Q: The target is a response regulator from a Verrucomicrobiota bacterium, with this sequence: MTRQPGHLTILLVENHEDTITYVRRFLEHYGHEVRVGRTVQEALAQVEQKEPDVILSDIGLPDGDGWNLLQQLRLKTKAYAIAMSGFGARADLDRSLAAGYQDHLVKPFAPNKLLDALRRAEQWLGNR

The starting minibinder is: SILEEFEELDKKFEEKGDPESEFARFQARQFKKEVERTPSEDIEKNPAVQQALAALKQFLEERQ

A model of the two together, with the target as the first chain:
Amino acid sequence: MTRQPGHLTILLVENHEDTITYVRRFLEHYGHEVRVGRTVQEALAQVEQKEPDVILSDIGLPDGDGWNLLQQLRLKTKAYAIAMSGFGARADLDRSLAAGYQDHLVKPFAPNKLLDALRRAEQWLGNR
Amino acid sequence: SILEEFEELDKKFEEKGDPESEFARFQARQFKKEVERTPSEDIEKNPAVQQALAALKQFLEERQ
């Protein structure tokens, strides 16, 4: 039995437009559907409209943080959650795991790091 | 130097021009900016910087 090539619905929570542009293009190149929330409130609204397979969220957001965002999102979705934090924010890894993120990427990150995280997400979603 | 290595990666990724290389190029440029902005003399020894450089080099090699 052959599984379809990985097509995930990914909610990208990010407010920097250059990052949105390049991450979205990269994910869409791999066949994923990407929805964007630029703020905590936008991310919550996006999940209410359609539950994602994956949440890829920056920790630093204009109206809050990605840790609190995930706590609110967990009321509505069991998506695989990947945190993104900035260079030099080393303490954020432990806090992301404590908040319930299953993966954590430190920006900037090589493309293979995102692909590896998505492979883990697919395996996790397929095994639930 | 590590800045020269990120500049070389930027150039090689630009030559390929596909969406994966565009993303890798963007990441290399962001790393270069972070290195330039960090006042630490030991930024080149930072494990995150070294890991990122190695991962970008590996990504490039796998696509040649």

A: All structures and binding outcomes here are computed predictions, with no measurements behind them.

Q: What happens in the first trial, Q to A at binder position 27?

A: The variant is expected to be a stronger binder and becomes the parent sequence. In helix 2, Q27 lies against target P108 and F109 and hydrogen-bonds to the F109 backbone. Alanine gives up that bond and only grazes those residues and target A110. The contacts do not explain the gain, though glutamine may fit awkwardly in this space.

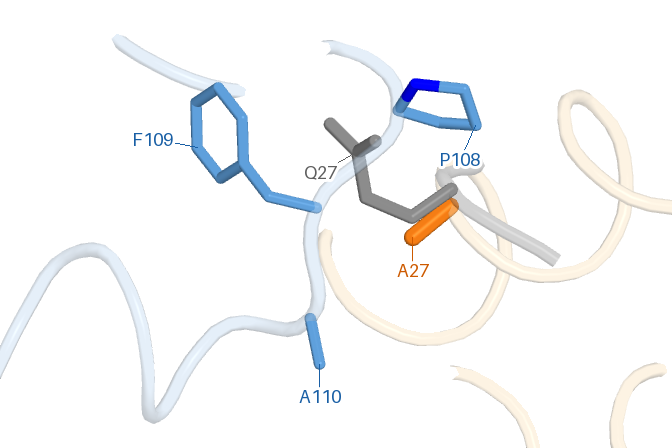
Q to A at position 27 is shown with target P108, F109 and A110, with the old side chain gray, the new one orange and target residues blue. Only one of the repeated predictions is pictured each time, with dashes for its possible hydrogen bonds; a bond that most other predictions lack is treated as absent in the text.

Q: What about Q to Y at position 30?

A: It comes out far behind in the prediction, so Q30 stays. This helix 2 glutamine rests on target P108. The tyrosine variant cannot be placed reliably, so the idea that its ring is too bulky remains a guess.

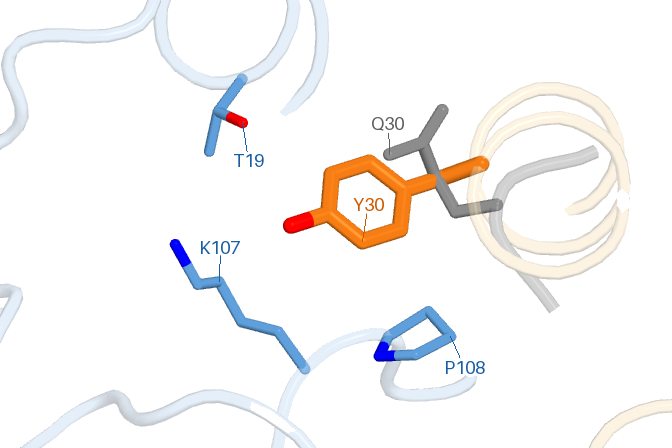
Q to Y at position 30 is shown with target T19, K107 and P108.

Q: And N to S at position 46?

A: The change is predicted to be neutral and is not kept. Either small polar residue in this binder loop only brushes target F87, which may be why the swap matters little.

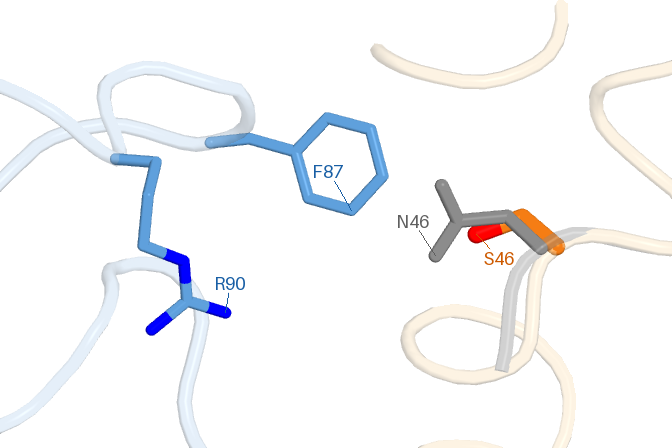
N to S at position 46 is shown with target F87 and R90.

Q: How does F to Y at position 31 fare?

A: A weaker binder is expected, and F31 remains. From helix 2, phenylalanine contacts target P108. Tyrosine keeps that contact, reaches target F87 and hydrogen-bonds to the P108 backbone. These additions do not account for the loss, but the bond may not repay the cost of taking the hydroxyl out of water.

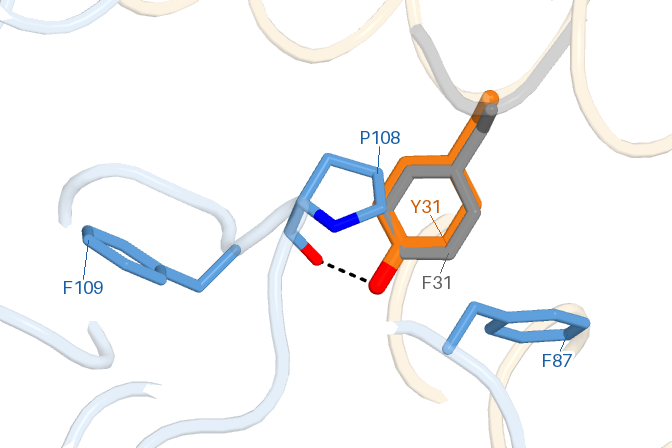
F to Y at position 31 is shown with target F87, P108 and F109.

Q: What does F to L at position 23 do?

A: It comes out about level in the prediction, and the parent sequence stands. F23, in helix 2, sits in a hydrophobic patch formed by target Y22, V23, F26, F109, P111 and L114. Leucine no longer reaches F109 or L114, but apparently covers enough of the patch to substitute.

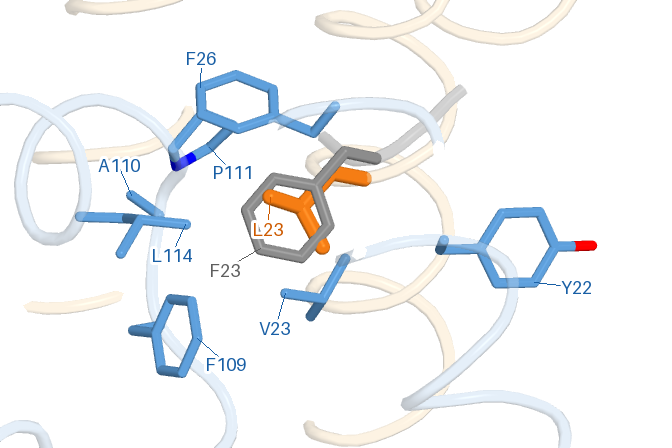
F to L at position 23 is shown with target Y22, V23, F26, F109, A110, P111 and L114.

Q: What about I to V at position 43?

A: This is predicted to be deleterious, so I43 stays. Isoleucine reaches from helix 3 to target F87, whereas valine, one carbon smaller, makes no lasting contact with the target. The extra length seems necessary to meet the ring.

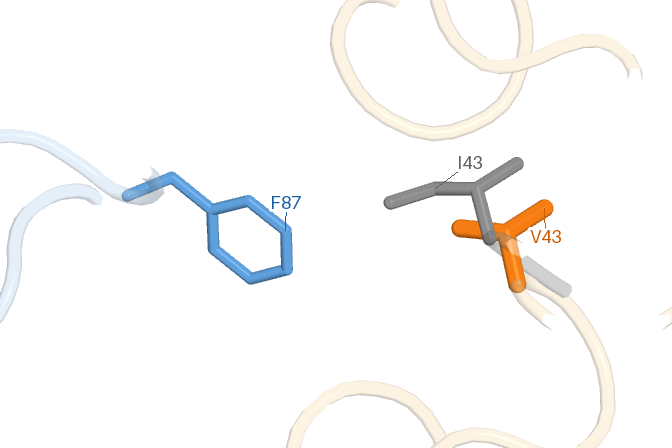
I to V at position 43 is shown with target F87.

Q: And E to K at position 20?

A: The variant is expected to be a weaker binder and is set aside. E20, in helix 2, lies against target F26, H29 and Y30 and hydrogen-bonds to Y30. Lysine keeps these neighbours but loses the bond. The likely reason is that a carboxylate can accept a hydrogen bond from the tyrosine hydroxyl, while a charged amine cannot.

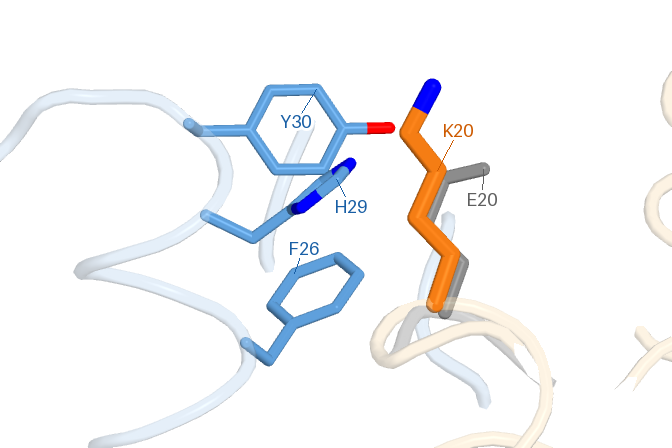
E to K at position 20 is shown with target F26, H29 and Y30.

Q: How does E to K at position 22 turn out?

A: It falls behind the parent sequence in the prediction and is dropped. On helix 2, binder E22 leans on target Y22 and forms a salt bridge with target R25. Lysine loses the bridge and only skims the tyrosine, and its positive charge may be repelled by the arginine.

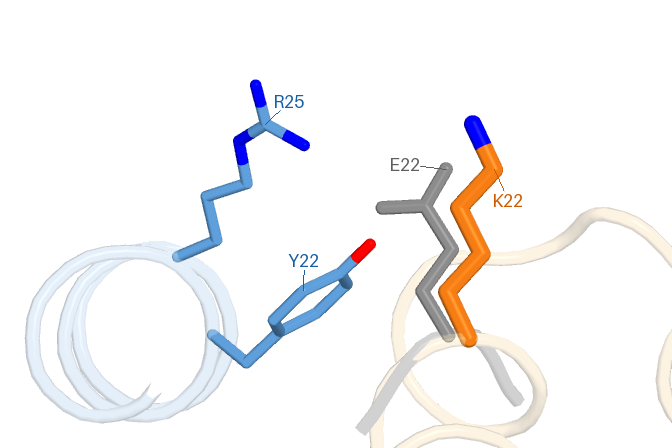
E to K at position 22 is shown with target Y22 and R25.

Q: What follows from A to E at position 24?

A: The change is predicted to be deleterious, so A24 remains. Both residues touch target P111 from helix 2. With glutamate, however, binder P19 loses target H29, and binder E20 loses its contact with target F26 and its bond to Y30. A larger, charged side chain beside the nonpolar proline may push this end of the helix out of place.

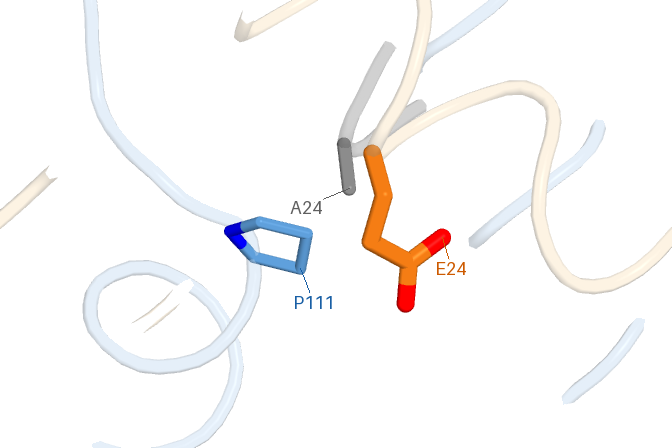
A to E at position 24 is shown with target P111.

Q: What about A to H at position 48?

A: It comes out ahead in the prediction and joins A27 in the parent sequence. Alanine, in helix 4, hardly reaches target F87. Histidine settles against target F87 and V106 and hydrogen-bonds to the backbone of V106 and P108, while binder N46 also closes onto F87. A flat ring with polar nitrogens plausibly suits this mix of nonpolar side chains and exposed backbone.

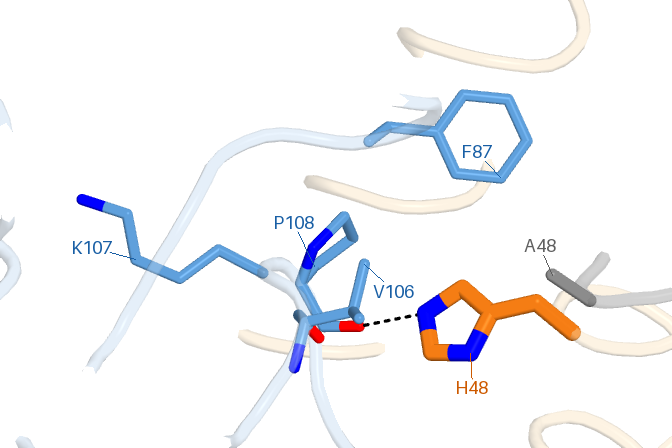
A to H at position 48 is shown with target F87, V106, K107 and P108.

Q: And F to L at position 59?

A: This change is predicted to be beneficial and is carried forward. F59, in helix 4, presses on target P111, which leucine only grazes. Binder E20 gains target P111 and loses H29, binder F23 loses target Y22, and binder R63 loses a hydrogen bond to target Y30. The contacts give no clear explanation, though a smaller side chain may let the binder settle more comfortably.

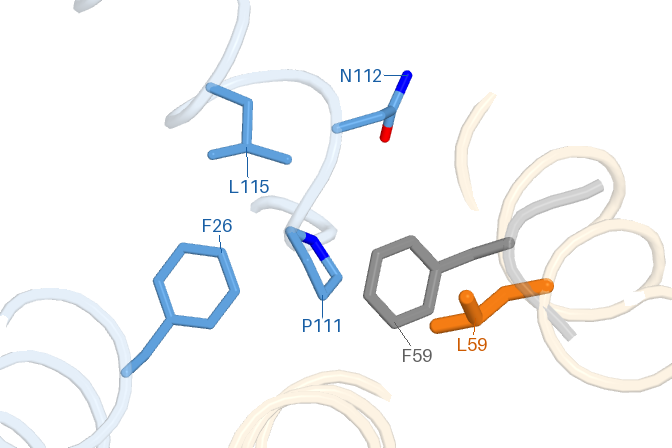
F to L at position 59 is shown with target F26, P111, N112 and L115.

Q: What does A to V at position 55 do?

A: The expected result is a weaker binder, so A55 stays. In helix 4, alanine lightly touches target A110 and N112. Valine sits more firmly on N112, while binder F23 regains target Y22 and binder E20 loses target P111. Extra bulk may shift the fit, and valine's branching also suits helices less well.

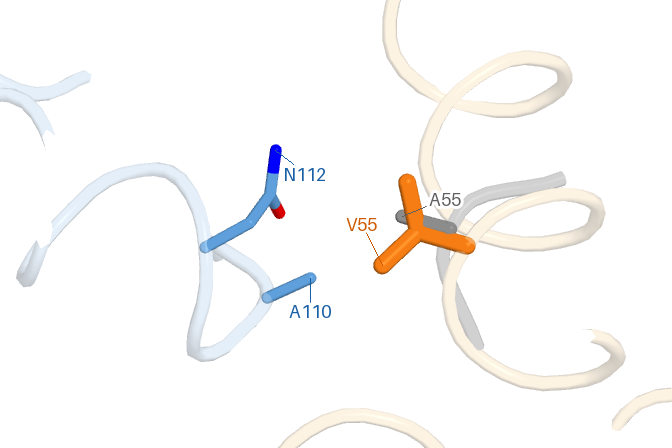
A to V at position 55 is shown with target A110 and N112.

Q: How about E to S at position 22?

A: It is predicted to be neutral, and the parent sequence keeps E22. Serine still contacts target Y22 but has no salt bridge to target R25. The bridge therefore seems dispensable, suggesting that lysine's penalty comes from its positive charge or its poorer contact with the tyrosine.

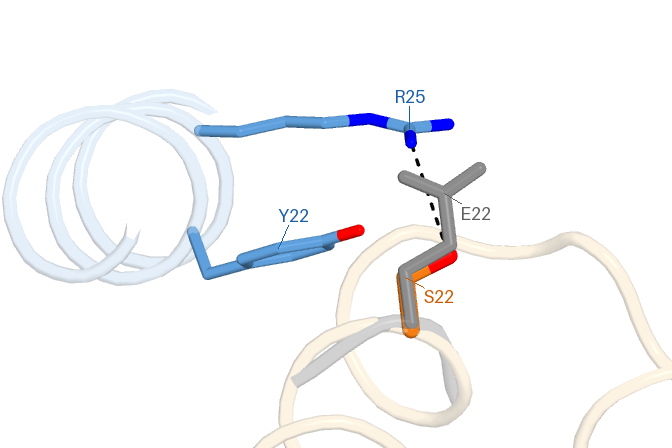
E to S at position 22 is shown with target Y22 and R25.

Q: And A to K at position 55?

A: The variant comes out behind in the prediction and is not kept. Like alanine, lysine only brushes target A110 and N112, and it approaches target D116 without forming a salt bridge. Binder L59 moves onto target P111, and binder E22 loses its bridge to target R25. Since that bridge seems dispensable and valine also falls behind here, limited room is the likelier cause.

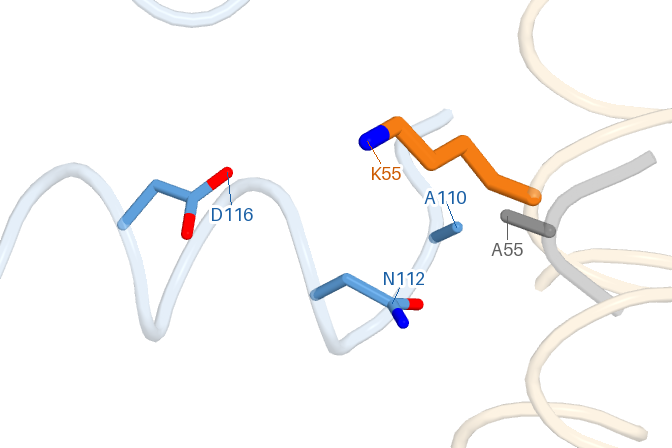
A to K at position 55 is shown with target A110, N112 and D116.

Q: What happens with E to L at position 34?

A: A stronger binder is expected, and L34 enters the parent sequence. Just before the change, this helix 2 glutamate contacts target P108. Leucine covers both P108 and F87, although binder V49 loses target F87 and binder E20 loses target P111. A hydrophobic side chain probably matches these nonpolar rings better than a charged one.

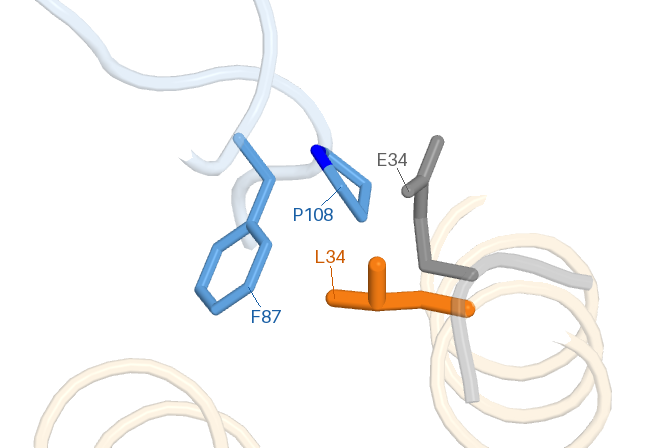
E to L at position 34 is shown with target F87 and P108.

Q: What does F to L at position 23 do in this parent sequence?

A: It is again predicted to be neutral, and F23 stays. Leucine keeps target F26 and P111 and gains Y22, but gives up V23, F109 and L114. Binder A24 gains target P111, binder E20 no longer rests against target Y30, and binder R29 loses its hydrogen bond to target Y22. The patch appears to accept either hydrophobic shape.

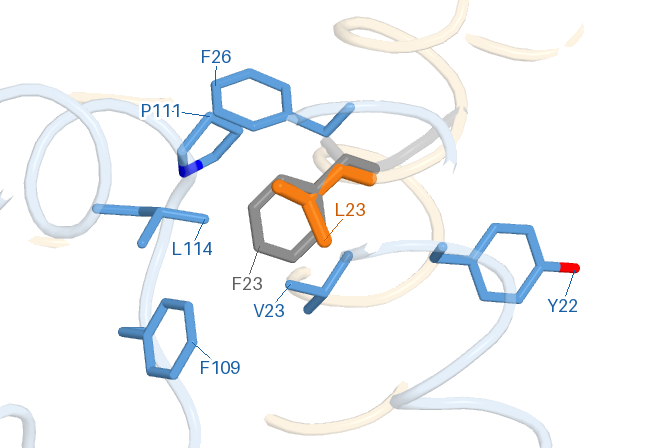
F to L at position 23 is shown with target Y22, V23, F26, F109, P111 and L114.

Q: Which design is best overall?

A: It combines Q to A at position 27, E to L at position 34, A to H at position 48 and F to L at position 59. It comes out far ahead of the start in the prediction, and its interface is modelled with confidence.

Its sequence is: SILEEFEELDKKFEEKGDPESEFARFAARQFKKLVERTPSEDIEKNPHVQQALAALKQLLEERQ

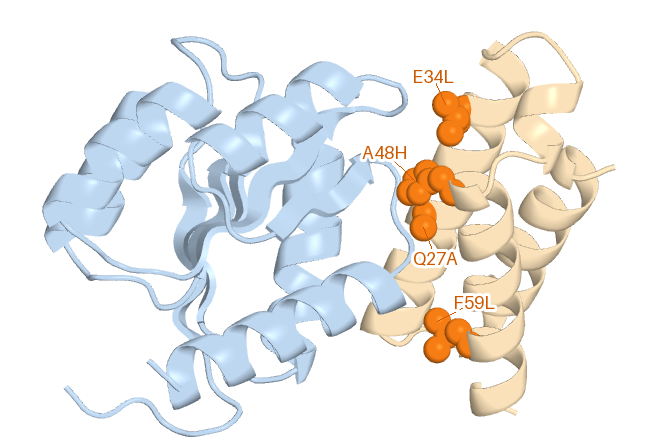
The whole final complex shows the target in pale blue and the binder in pale orange, with side chains that differ from the start as orange spheres.

Q: What does this target want from a binder?

A: The predictions favor hydrophobic cover over two areas. The patch around target F26 and P111 takes phenylalanine or leucine at binder position 23, with glutamate at 20 bonding to target Y30 nearby. The surface around target F87 and P108 favors binder phenylalanine at 31, leucine at 34 and isoleucine at 43, with glutamine retained at 30 and histidine at 48 bonding to the target backbone.

Along target P108 to N112, the predictions favor modest size: alanine at binder positions 24, 27 and 55, and leucine over phenylalanine at 59. Binder position 22 accepts glutamate or serine. They disfavor lysine at 20 or 22, glutamate at 24, tyrosine at 30 or 31, valine at 43, and valine or lysine at 55.